Designing an antibody Fv against a SarA/SarZ/Rot-like helix-turn-helix protein

A tyrosine on a short strand, flanked by a loop and a helix, marks this site on a Mammaliicoccus sciuri transcriptional regulator of the SarA/SarZ/Rot-like family. Nothing here was measured: the structures and all effects on binding are a model's predictions.

Target: MKVEEFIEYELHRKIFLTPIKDNYQLTRDELLLLGIFQKFDYINEVYLTDFIYLANKYQLHYTKPLKSLASKNFFKKKRLIEDERTVILYDINYRKINDIFNHINSEIFN

Starting Fv: VH: EVQLVESGGGVVQPGGSLRLSCVASGFDVSERYMNWVRQAPGKGLEWVAFVGISPSRKYYAESVRGRFTISRDDSKNTVFLQMDSLRPEDTAIYYCAKINPRDPNKPTGRVLDHWGQGTLVTVSS VL: QSALTQPASVSGSPGQSITISCTGTSSDVGYFNFVSWYRQHPGEAPKAIIFDVSKRPSGISNRFSGSKFGNTASLTISGLQAEDEADYYCAASIIIGVFLFGGGTKVTVL

Modelled complex:
């Protein structure tokens, strides 16, 4: 990708983000976090600190969008019985994530 | 597709040290839960160590705690097991294993789905 | 916790069904549904054949089935064949990344 292509994408990214927001009720930050969930490649439970580690590695905002995704039933949270400081993200809805990404590819990026 | 290749085994005297390597291909080790499992000759499987996606999250079997250290080098897609203060009972084949199959229809959290072929560590007295 | 309890050996004739038990406690096998089974042929690495009590990875024959009742998980091999002669291990997980193995069962095909 040439720098000019990157600049054109950044100047016009609302062309993609507006339909995503309108059709799926997802912000840019939420969409990027769904991409982080896909990196776990169908692991059903993950440590919250592991999710945060990846989000920070990619310099993503996560506090507000992660809470929002939980309220949209993309995953659940629980604390370990053995250690209440340890938070687990579980019941990650990979089917819903994949369906959304496939629809975005076919409807918006195609 | 997914492959795990262990190396670094050998013969060492009690009290010695070895560092095992597990080179992964077909996935990024920095994005997966990785484990070491060992099997003494003629014996069963014993879980040894775990490293989380955050490198600070590490768990060890009680039998190796304080003597073994799991780590990884993301630039080489490699997991390590540093074994210090080795004992004859540490003699085993050491396997590297990855948690979870890649199956979009059967998400799971706790299975060792891919194993390497192992590397033999012999601690002779 | 001690290793999960498995019988040392089980044998059967070709075409028969056999069952291997794996007994833990109310804190592991009895509480969690994170029970997996591994087959190991001589000189080879273990291979997962059952996970989450009763699910089969892709490529594993439907002759292998798993179940759980109380603190005991079971692996059943129906239509026993010569290639089923191997060592079989159960495992339970109460914490992500940590596994407790059974002592193993040698299956002999008569």
């Amino acid at each position: 990708m040439k720098v000019e292509e990157f600049i054109e994408y950044e100047l016009h990214r609302k062309i993609f983000l507006t339909p995503i927001k309108d059709n799926y009720q997802l912000t840019r930050d939420e969409l990027l976090l769904l991409g982080i969930f896909q990196k776990f490649d169908y692991i059903n439970e993950v440590y919250l600190t592991d999710f945060i580690y990846l989000a920070n590695k990619y310099q993503l905002h996560y506090t507000k969008p992660l809470k929002s995704l939980a309220s949209k039933n993309f995953f659940k949270k629980k604390r370990l019985i053995e250690d209440e400081r340890t938070v687990i993200l579980y019941d990650i809805n990979y089917r819903k994530i994949n369906d959304i990404f496939n629809h975005i590819n076919s409807e918006i990026f195609n | 597709e997914v492959q795990l290749v262990e190396s670094g085994g050998g013969v060492v005297q009690p009290g010695g040290s070895l560092r095992l390597s597990c080179v992964a291909s077909g996935f990024d080790v920095s994005e997966r839960y990785m484990n070491w499992v060992r099997q003494a000759p003629g014996k069963g499987l014993e879980w040894v160590a775990f490293v989380g996606i955050s490198p600070s999250r590490k768990y060890y079997a009680e039998s190796v705690r304080g003597r073994f250290t799991i780590s990884r080098d993301d630039s080489k897609n490699t997991v390590f097991l540093q074994m210090d203060s080795l004992r004859p009972e540490d003699t085993a084949i050491y396997y590297c294993a990855k948690i979870n199959p890649r199956d979009p229809n059967k998400p799971t959290g706790r299975v060792l789905d891919h194993w390497g072929q192992g590397t033999l560590v012999t601690v002779s007295s | 916790q001690s290793a999960l309890t498995q019988p040392a050996s089980v044998s059967g004739s070709p075409g028969q069904s056999i069952t291997i038990s794996c007994t833990g406690t109310s804190s592991d096998v009895g509480y969690f549904n994170f029970v997996s089974w591994y087959r190991q042929h001589p000189g080879e690495a273990p291979k997962a054949i059952i996970f989450d009590v009763s699910k089969r990875p892709s490529g594993i024959s439907n002759r292998f089935s798993g179940s759980k009742f109380g603190n005991t998980a079971s692996l059943t091999i129906s239509g026993l064949q010569a290639e089923d002669e191997a060592d079989y291990y159960c495992a339970a997980s109460i914490i992500i990344g940590v596994f407790l193995f059974g002592g193993g069962t040698k299956v002999t095909v008569l």

HC and LC denote the antibody's heavy and light chains, each numbered sequentially. The tyrosine is target Tyr47, contacted at the outset by both chains. Each variant is built on the incumbent, the best design so far, and compared with it.

Variant 1. What does HC Phe50Tyr + Arg57Val do in CDR-H2? Result: it is predicted to destabilize the complex severely. Both original residues pack against target Tyr47, and HC Arg57 hydrogen-bonds to target Thr49. Valine cannot make that bond, and tyrosine adds a hydroxyl to accommodate. The variant has no reliable pose, so these explanations remain inferences.

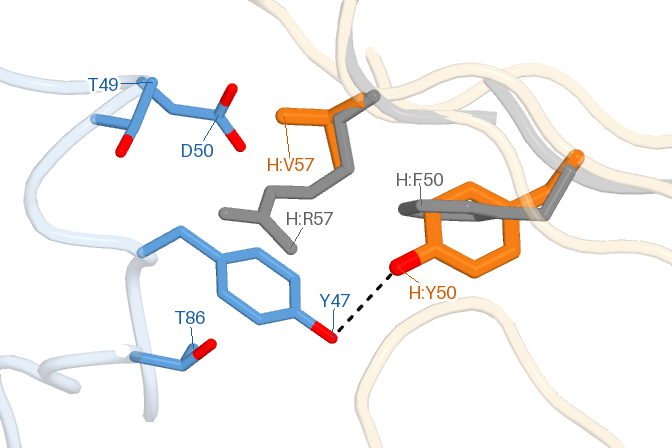
HC Arg57Val + Phe50Tyr near target Tyr47, Thr49 and Asp50, with old side chains gray, new ones orange and target residues blue. The close-ups each come from a single predicted structure, whose polar contacts are dashed; the description keeps to bonds found in a majority of the models.

Variant 2. How does HC Ser30Asn + LC Ile96Lys fare? Result: it is far less likely to bind, by the model. HC Ser30 in CDR-H1 hydrogen-bonds to target Lys57, while LC Ile96 in CDR-L3 lies against target Glu45, Val46, Tyr47 and Ile88. A charge may suit that largely nonpolar patch poorly, but no dependable pose emerges to show it.

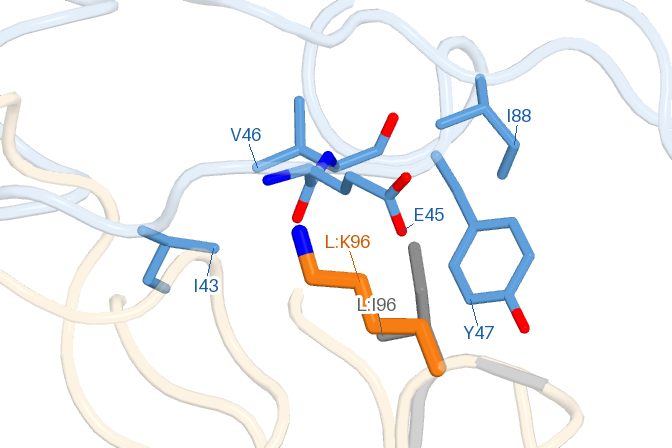
LC Ile96Lys, overlaid on the earlier pose, with target Glu45, Val46, Tyr47 and Ile88.

Variant 3. What about HC Arg57Tyr + Thr108Ser? Result: the pair is predicted to be strongly deleterious. A ring replaces the flexible arginine beside target Tyr47. HC Thr108 in CDR-H3 bonds backbone to backbone with target Tyr42 and Asn44, which serine could also do in principle. The new contacts cannot be placed with confidence.

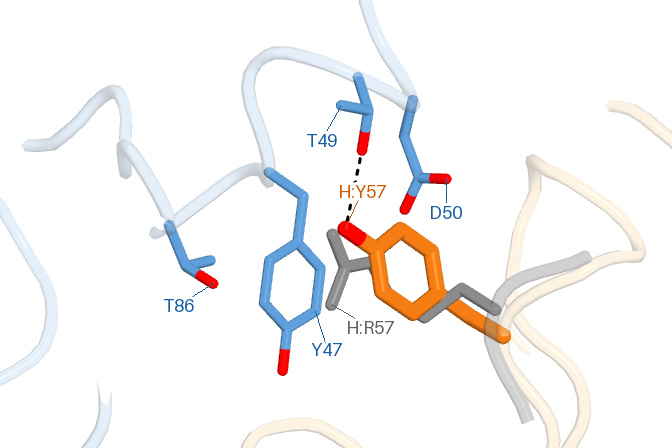
HC Arg57Tyr with target Tyr47, Thr49 and Asp50.

Variant 4. What follows from HC Arg57Phe + Asp103Glu? Result: the model predicts greatly impaired binding. Phenylalanine has no polar group for target Thr49, whereas HC Asp103 in CDR-H3 only grazes target Tyr42. The pose is again uncertain, and position 57 is a suspect because it recurs, though it never changes alone.

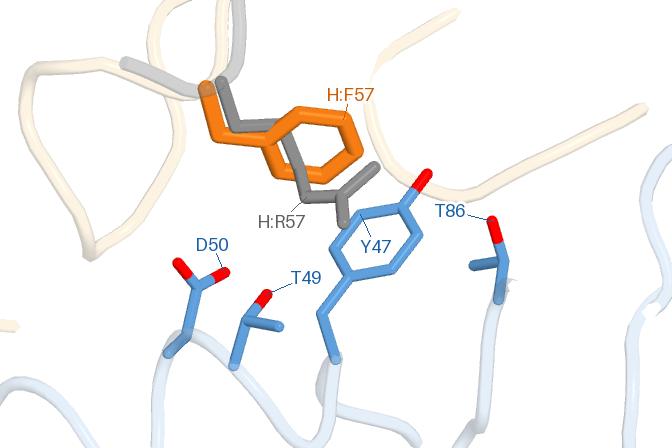
HC Arg57Phe, overlaid on the earlier pose, with target Tyr47, Thr49 and Asp50.

Variant 5. What happens with HC Ile53Tyr + Tyr59Arg in CDR-H2? Result: it is predicted to destabilize the complex. HC Ile53 nestles against target Phe40, Asp50 and Leu54, and HC Tyr59 brushes target Tyr47. Burying a hydroxyl at 53 or losing the ring at 59 could be costly, but no trustworthy pose settles the matter.

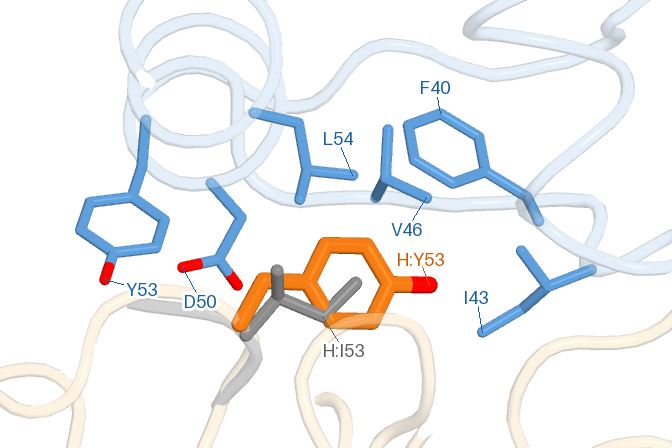
HC Ile53Tyr with target Phe40, Val46, Asp50 and Leu54.

Variant 6. What is the effect of HC Tyr33Phe + Pro107Ala? Result: by the model, binding becomes much less likely. HC Tyr33 in CDR-H1 hydrogen-bonds to target Asp50 and the backbone of target Tyr47, using a hydroxyl that phenylalanine lacks. HC Pro107 rests on target Tyr94 and probably stiffens CDR-H3. Either loss might explain why no clear pose is found.

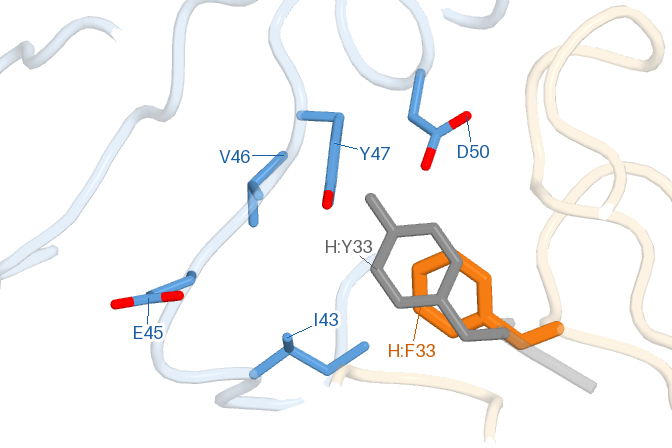
HC Tyr33Phe with target Ile43, Val46, Tyr47 and Asp50.

Variant 7. How does the complex respond to HC Arg32Thr + Ile53Arg? Result: a large destabilization is predicted. HC Arg32 in CDR-H1 forms a salt bridge with target Asp41 and bonds to the backbone of target Lys39. Threonine cannot supply that charge, and arginine at 53 would face nonpolar target Phe40 and Leu54. The pose is too uncertain to confirm either explanation.

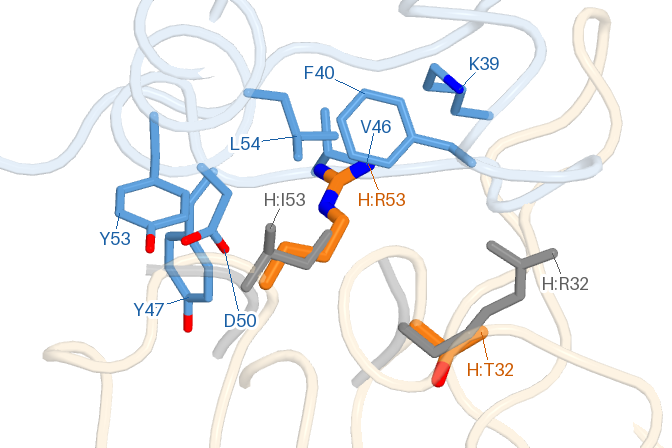
HC Ile53Arg + Arg32Thr, overlaid on the earlier pose, with target Lys39, Phe40, Asp50 and Leu54.

Variant 8. What does HC Lys106Leu + LC Gly30Arg bring? Result: it is predicted to improve binding and becomes the incumbent. HC 106 in CDR-H3 makes no lasting target contact either way. In CDR-L1, the new arginine reaches target Ile81, while LC Tyr31 lets go of it. A positive charge plausibly suits this loop, which includes target Glu82, although neither edit is tested alone.

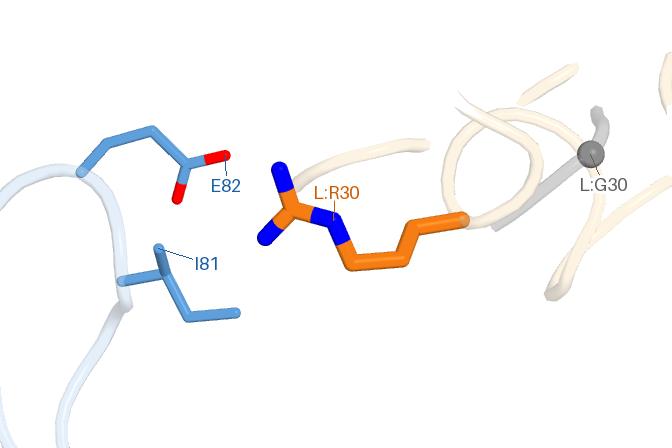
LC Gly30Arg with target Ile81 and Glu82, the old binder overlaid on the new pose.

Variant 9. What comes of HC Arg57Gln + LC Val98Ile? Result: the pair is predicted to be deleterious. Glutamine still leans on target Tyr47 but drops the hydrogen bond to target Thr49 without a replacement, which may be the cost. LC 98 in CDR-L3 makes no persistent contact. Elsewhere, HC Asn100 loses a bond to the backbone of target Asp41.

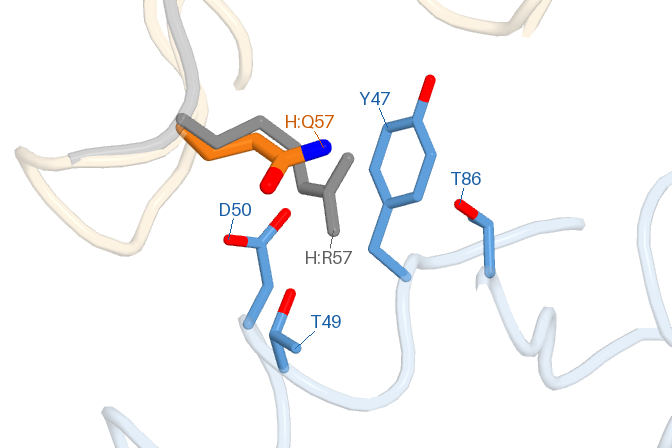
HC Arg57Gln with target Tyr47, Thr49 and Asp50.

Variant 10. How does HC Ile53Phe + Arg57Asn compare? Result: it is predicted to stabilize the complex, and both edits are kept. In the incumbent, HC Ile53 touches target Phe40 and Asp50. Phenylalanine also covers target Val46 and Leu54 and regains a backbone hydrogen bond to Asp50, apparently filling this patch without adding a polar tip. HC Asn57 trades target Tyr47 and Thr49 for its own bond to Asp50. Arginine is therefore replaceable, perhaps when a new hydrogen bond compensates, though the two edits share the credit.

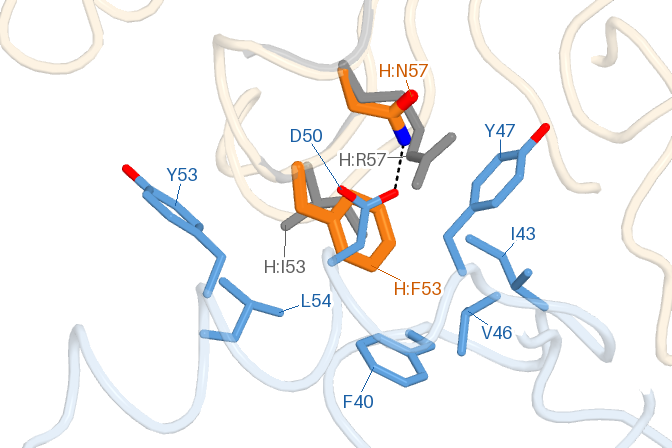
HC Ile53Phe + Arg57Asn with target Phe40, Val46, Tyr47, Asp50 and Leu54.

Variant 11. What does HC Pro104Lys + Asn105Gly do in CDR-H3? Result: the variant is less likely to bind, by the model. Lysine abandons the proline's packing on target Tyr42, and neither residue at 105 holds a contact. Removing proline and adding glycine probably loosens the loop. HC Arg32 also loses its salt bridge to target Asp41.

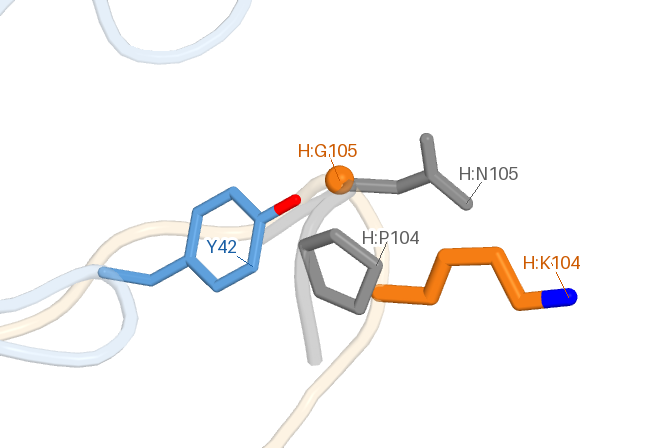
HC Pro104Lys + Asn105Gly with target Tyr42.

Variant 12. What about HC Gly109Tyr + LC Phe99Trp? Result: the pair is predicted to be beneficial and is carried forward. The CDR-H3 glycine only skims target Ile43 and Asn44, whereas tyrosine packs against target Asn44 and Glu45 and hydrogen-bonds to Asn44. A ring with a polar tip seems suited to this polar surface. LC 99 makes no stable target contact but could contribute indirectly. Around target Tyr47, HC Tyr59 gains packing as HC Tyr33 loses it.

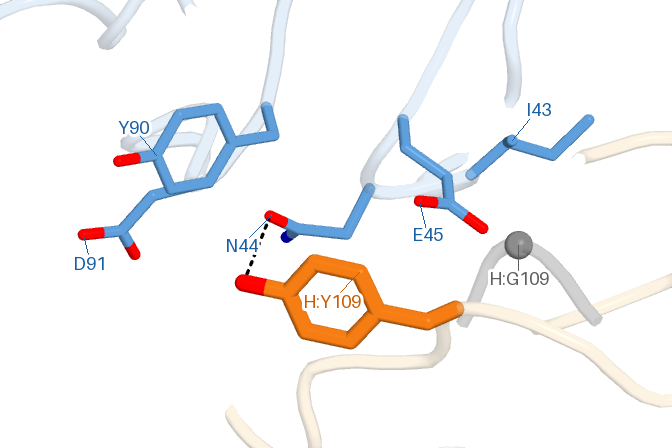
HC Gly109Tyr with target Ile43, Asn44 and Glu45.

Variant 13. What follows from HC Tyr59Leu + Tyr109Phe? Result: it is predicted to impair binding sharply. Leucine scarcely reaches target Tyr47. HC Phe109 stays on target Glu45 but loses the packing and hydrogen bond with target Asn44, and HC Thr108 loses its backbone bond there too. The hydroxyl may anchor this stretch, although the lost ring at 59 could matter as well.

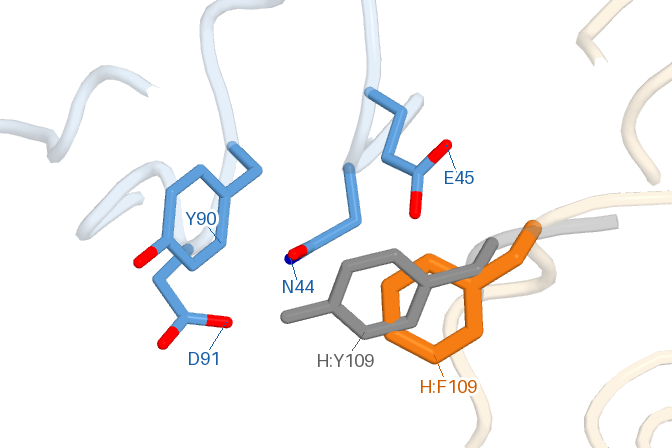
HC Tyr109Phe with target Asn44, Glu45 and Tyr90.

Variant 14. How does HC Pro55Met + Asn105Val fare? Result: the model predicts a less stable complex. Methionine gives up the CDR-H2 proline's contact with target Tyr53. HC Asn105 hydrogen-bonds to target Arg95 in this incumbent, which valine cannot do. HC Arg102 also loses its salt bridge to target Asp41, and contacts gained elsewhere apparently fail to compensate.

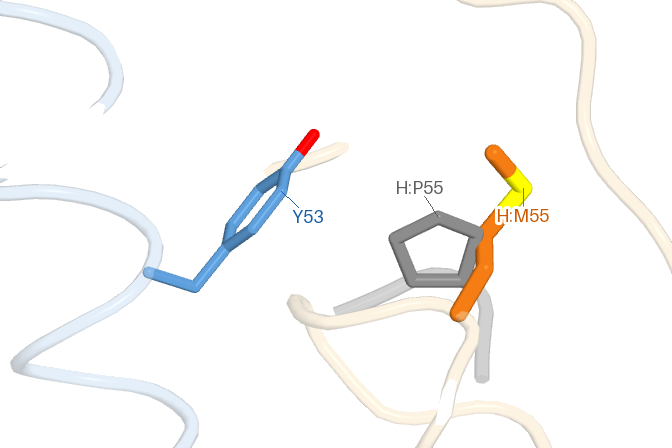
HC Pro55Met with target Tyr53.

Variant 15. What is the effect of HC Pro104Lys + Arg110Tyr in CDR-H3? Result: it is predicted to be highly deleterious. The edits remove the proline on target Tyr42 and the salt bridge from HC Arg110 to target Glu45. That bridge may outweigh the arginine's repulsion from nearby target Lys78, but the variant has no reliable pose and the edits cannot be separated.

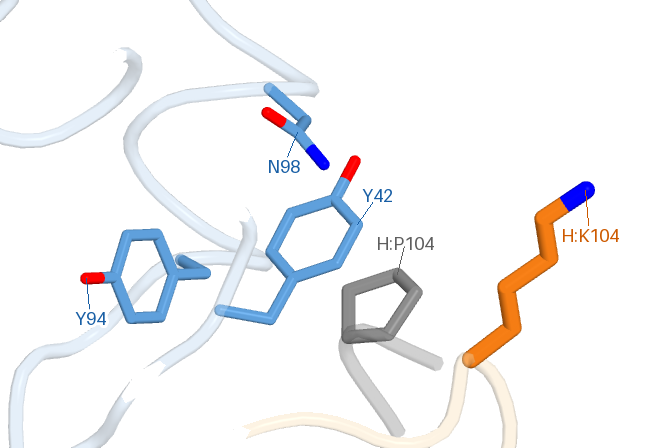
HC Pro104Lys, overlaid on the earlier pose, with target Tyr42, Tyr94 and Asn98.

The best design overall is variant 12, carrying HC Ile53Phe + Arg57Asn + Lys106Leu + Gly109Tyr and LC Gly30Arg + Phe99Trp. Its interface is confidently modelled, and it is predicted to be far more likely to bind than the starting Fv.

Final Fv: VH: EVQLVESGGGVVQPGGSLRLSCVASGFDVSERYMNWVRQAPGKGLEWVAFVGFSPSNKYYAESVRGRFTISRDDSKNTVFLQMDSLRPEDTAIYYCAKINPRDPNLPTYRVLDHWGQGTLVTVSS VL: QSALTQPASVSGSPGQSITISCTGTSSDVRYFNFVSWYRQHPGEAPKAIIFDVSKRPSGISNRFSGSKFGNTASLTISGLQAEDEADYYCAASIIIGVWLFGGGTKVTVL

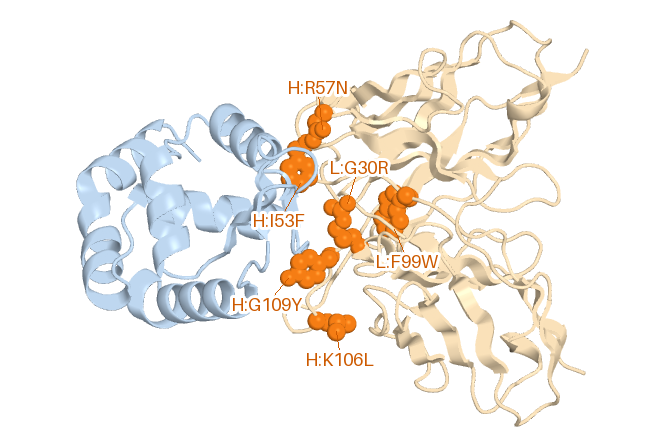
The whole final complex, with the target pale blue, the binder pale orange and side chains that differ from the start as orange spheres.

What does this target want? With edits tested only in pairs, each preference is an inference. The predictions favor nonpolar packing at the center: HC Phe53 over target Phe40, Val46 and Leu54, and HC Phe50, HC Tyr59 and LC Ile96 around target Tyr47. They favor hydrogen-bonding side chains alongside, with HC Tyr33 and Asn57 at target Asp50, HC Tyr109 at target Asn44, and HC Asn105 at target Arg95.

They also favor arginines facing the target's acids: HC Arg32 and Arg102 at Asp41, HC Arg110 at Glu45, and LC Arg30 at Glu82, a salt bridge in the final model. HC Pro55 and Pro104 appear worth keeping against target Tyr53 and Tyr42. The predictions argue against charge at HC 53 or LC 96, removing the hydroxyl from HC Tyr33 or Tyr109, and valine or aromatic rings at HC 57.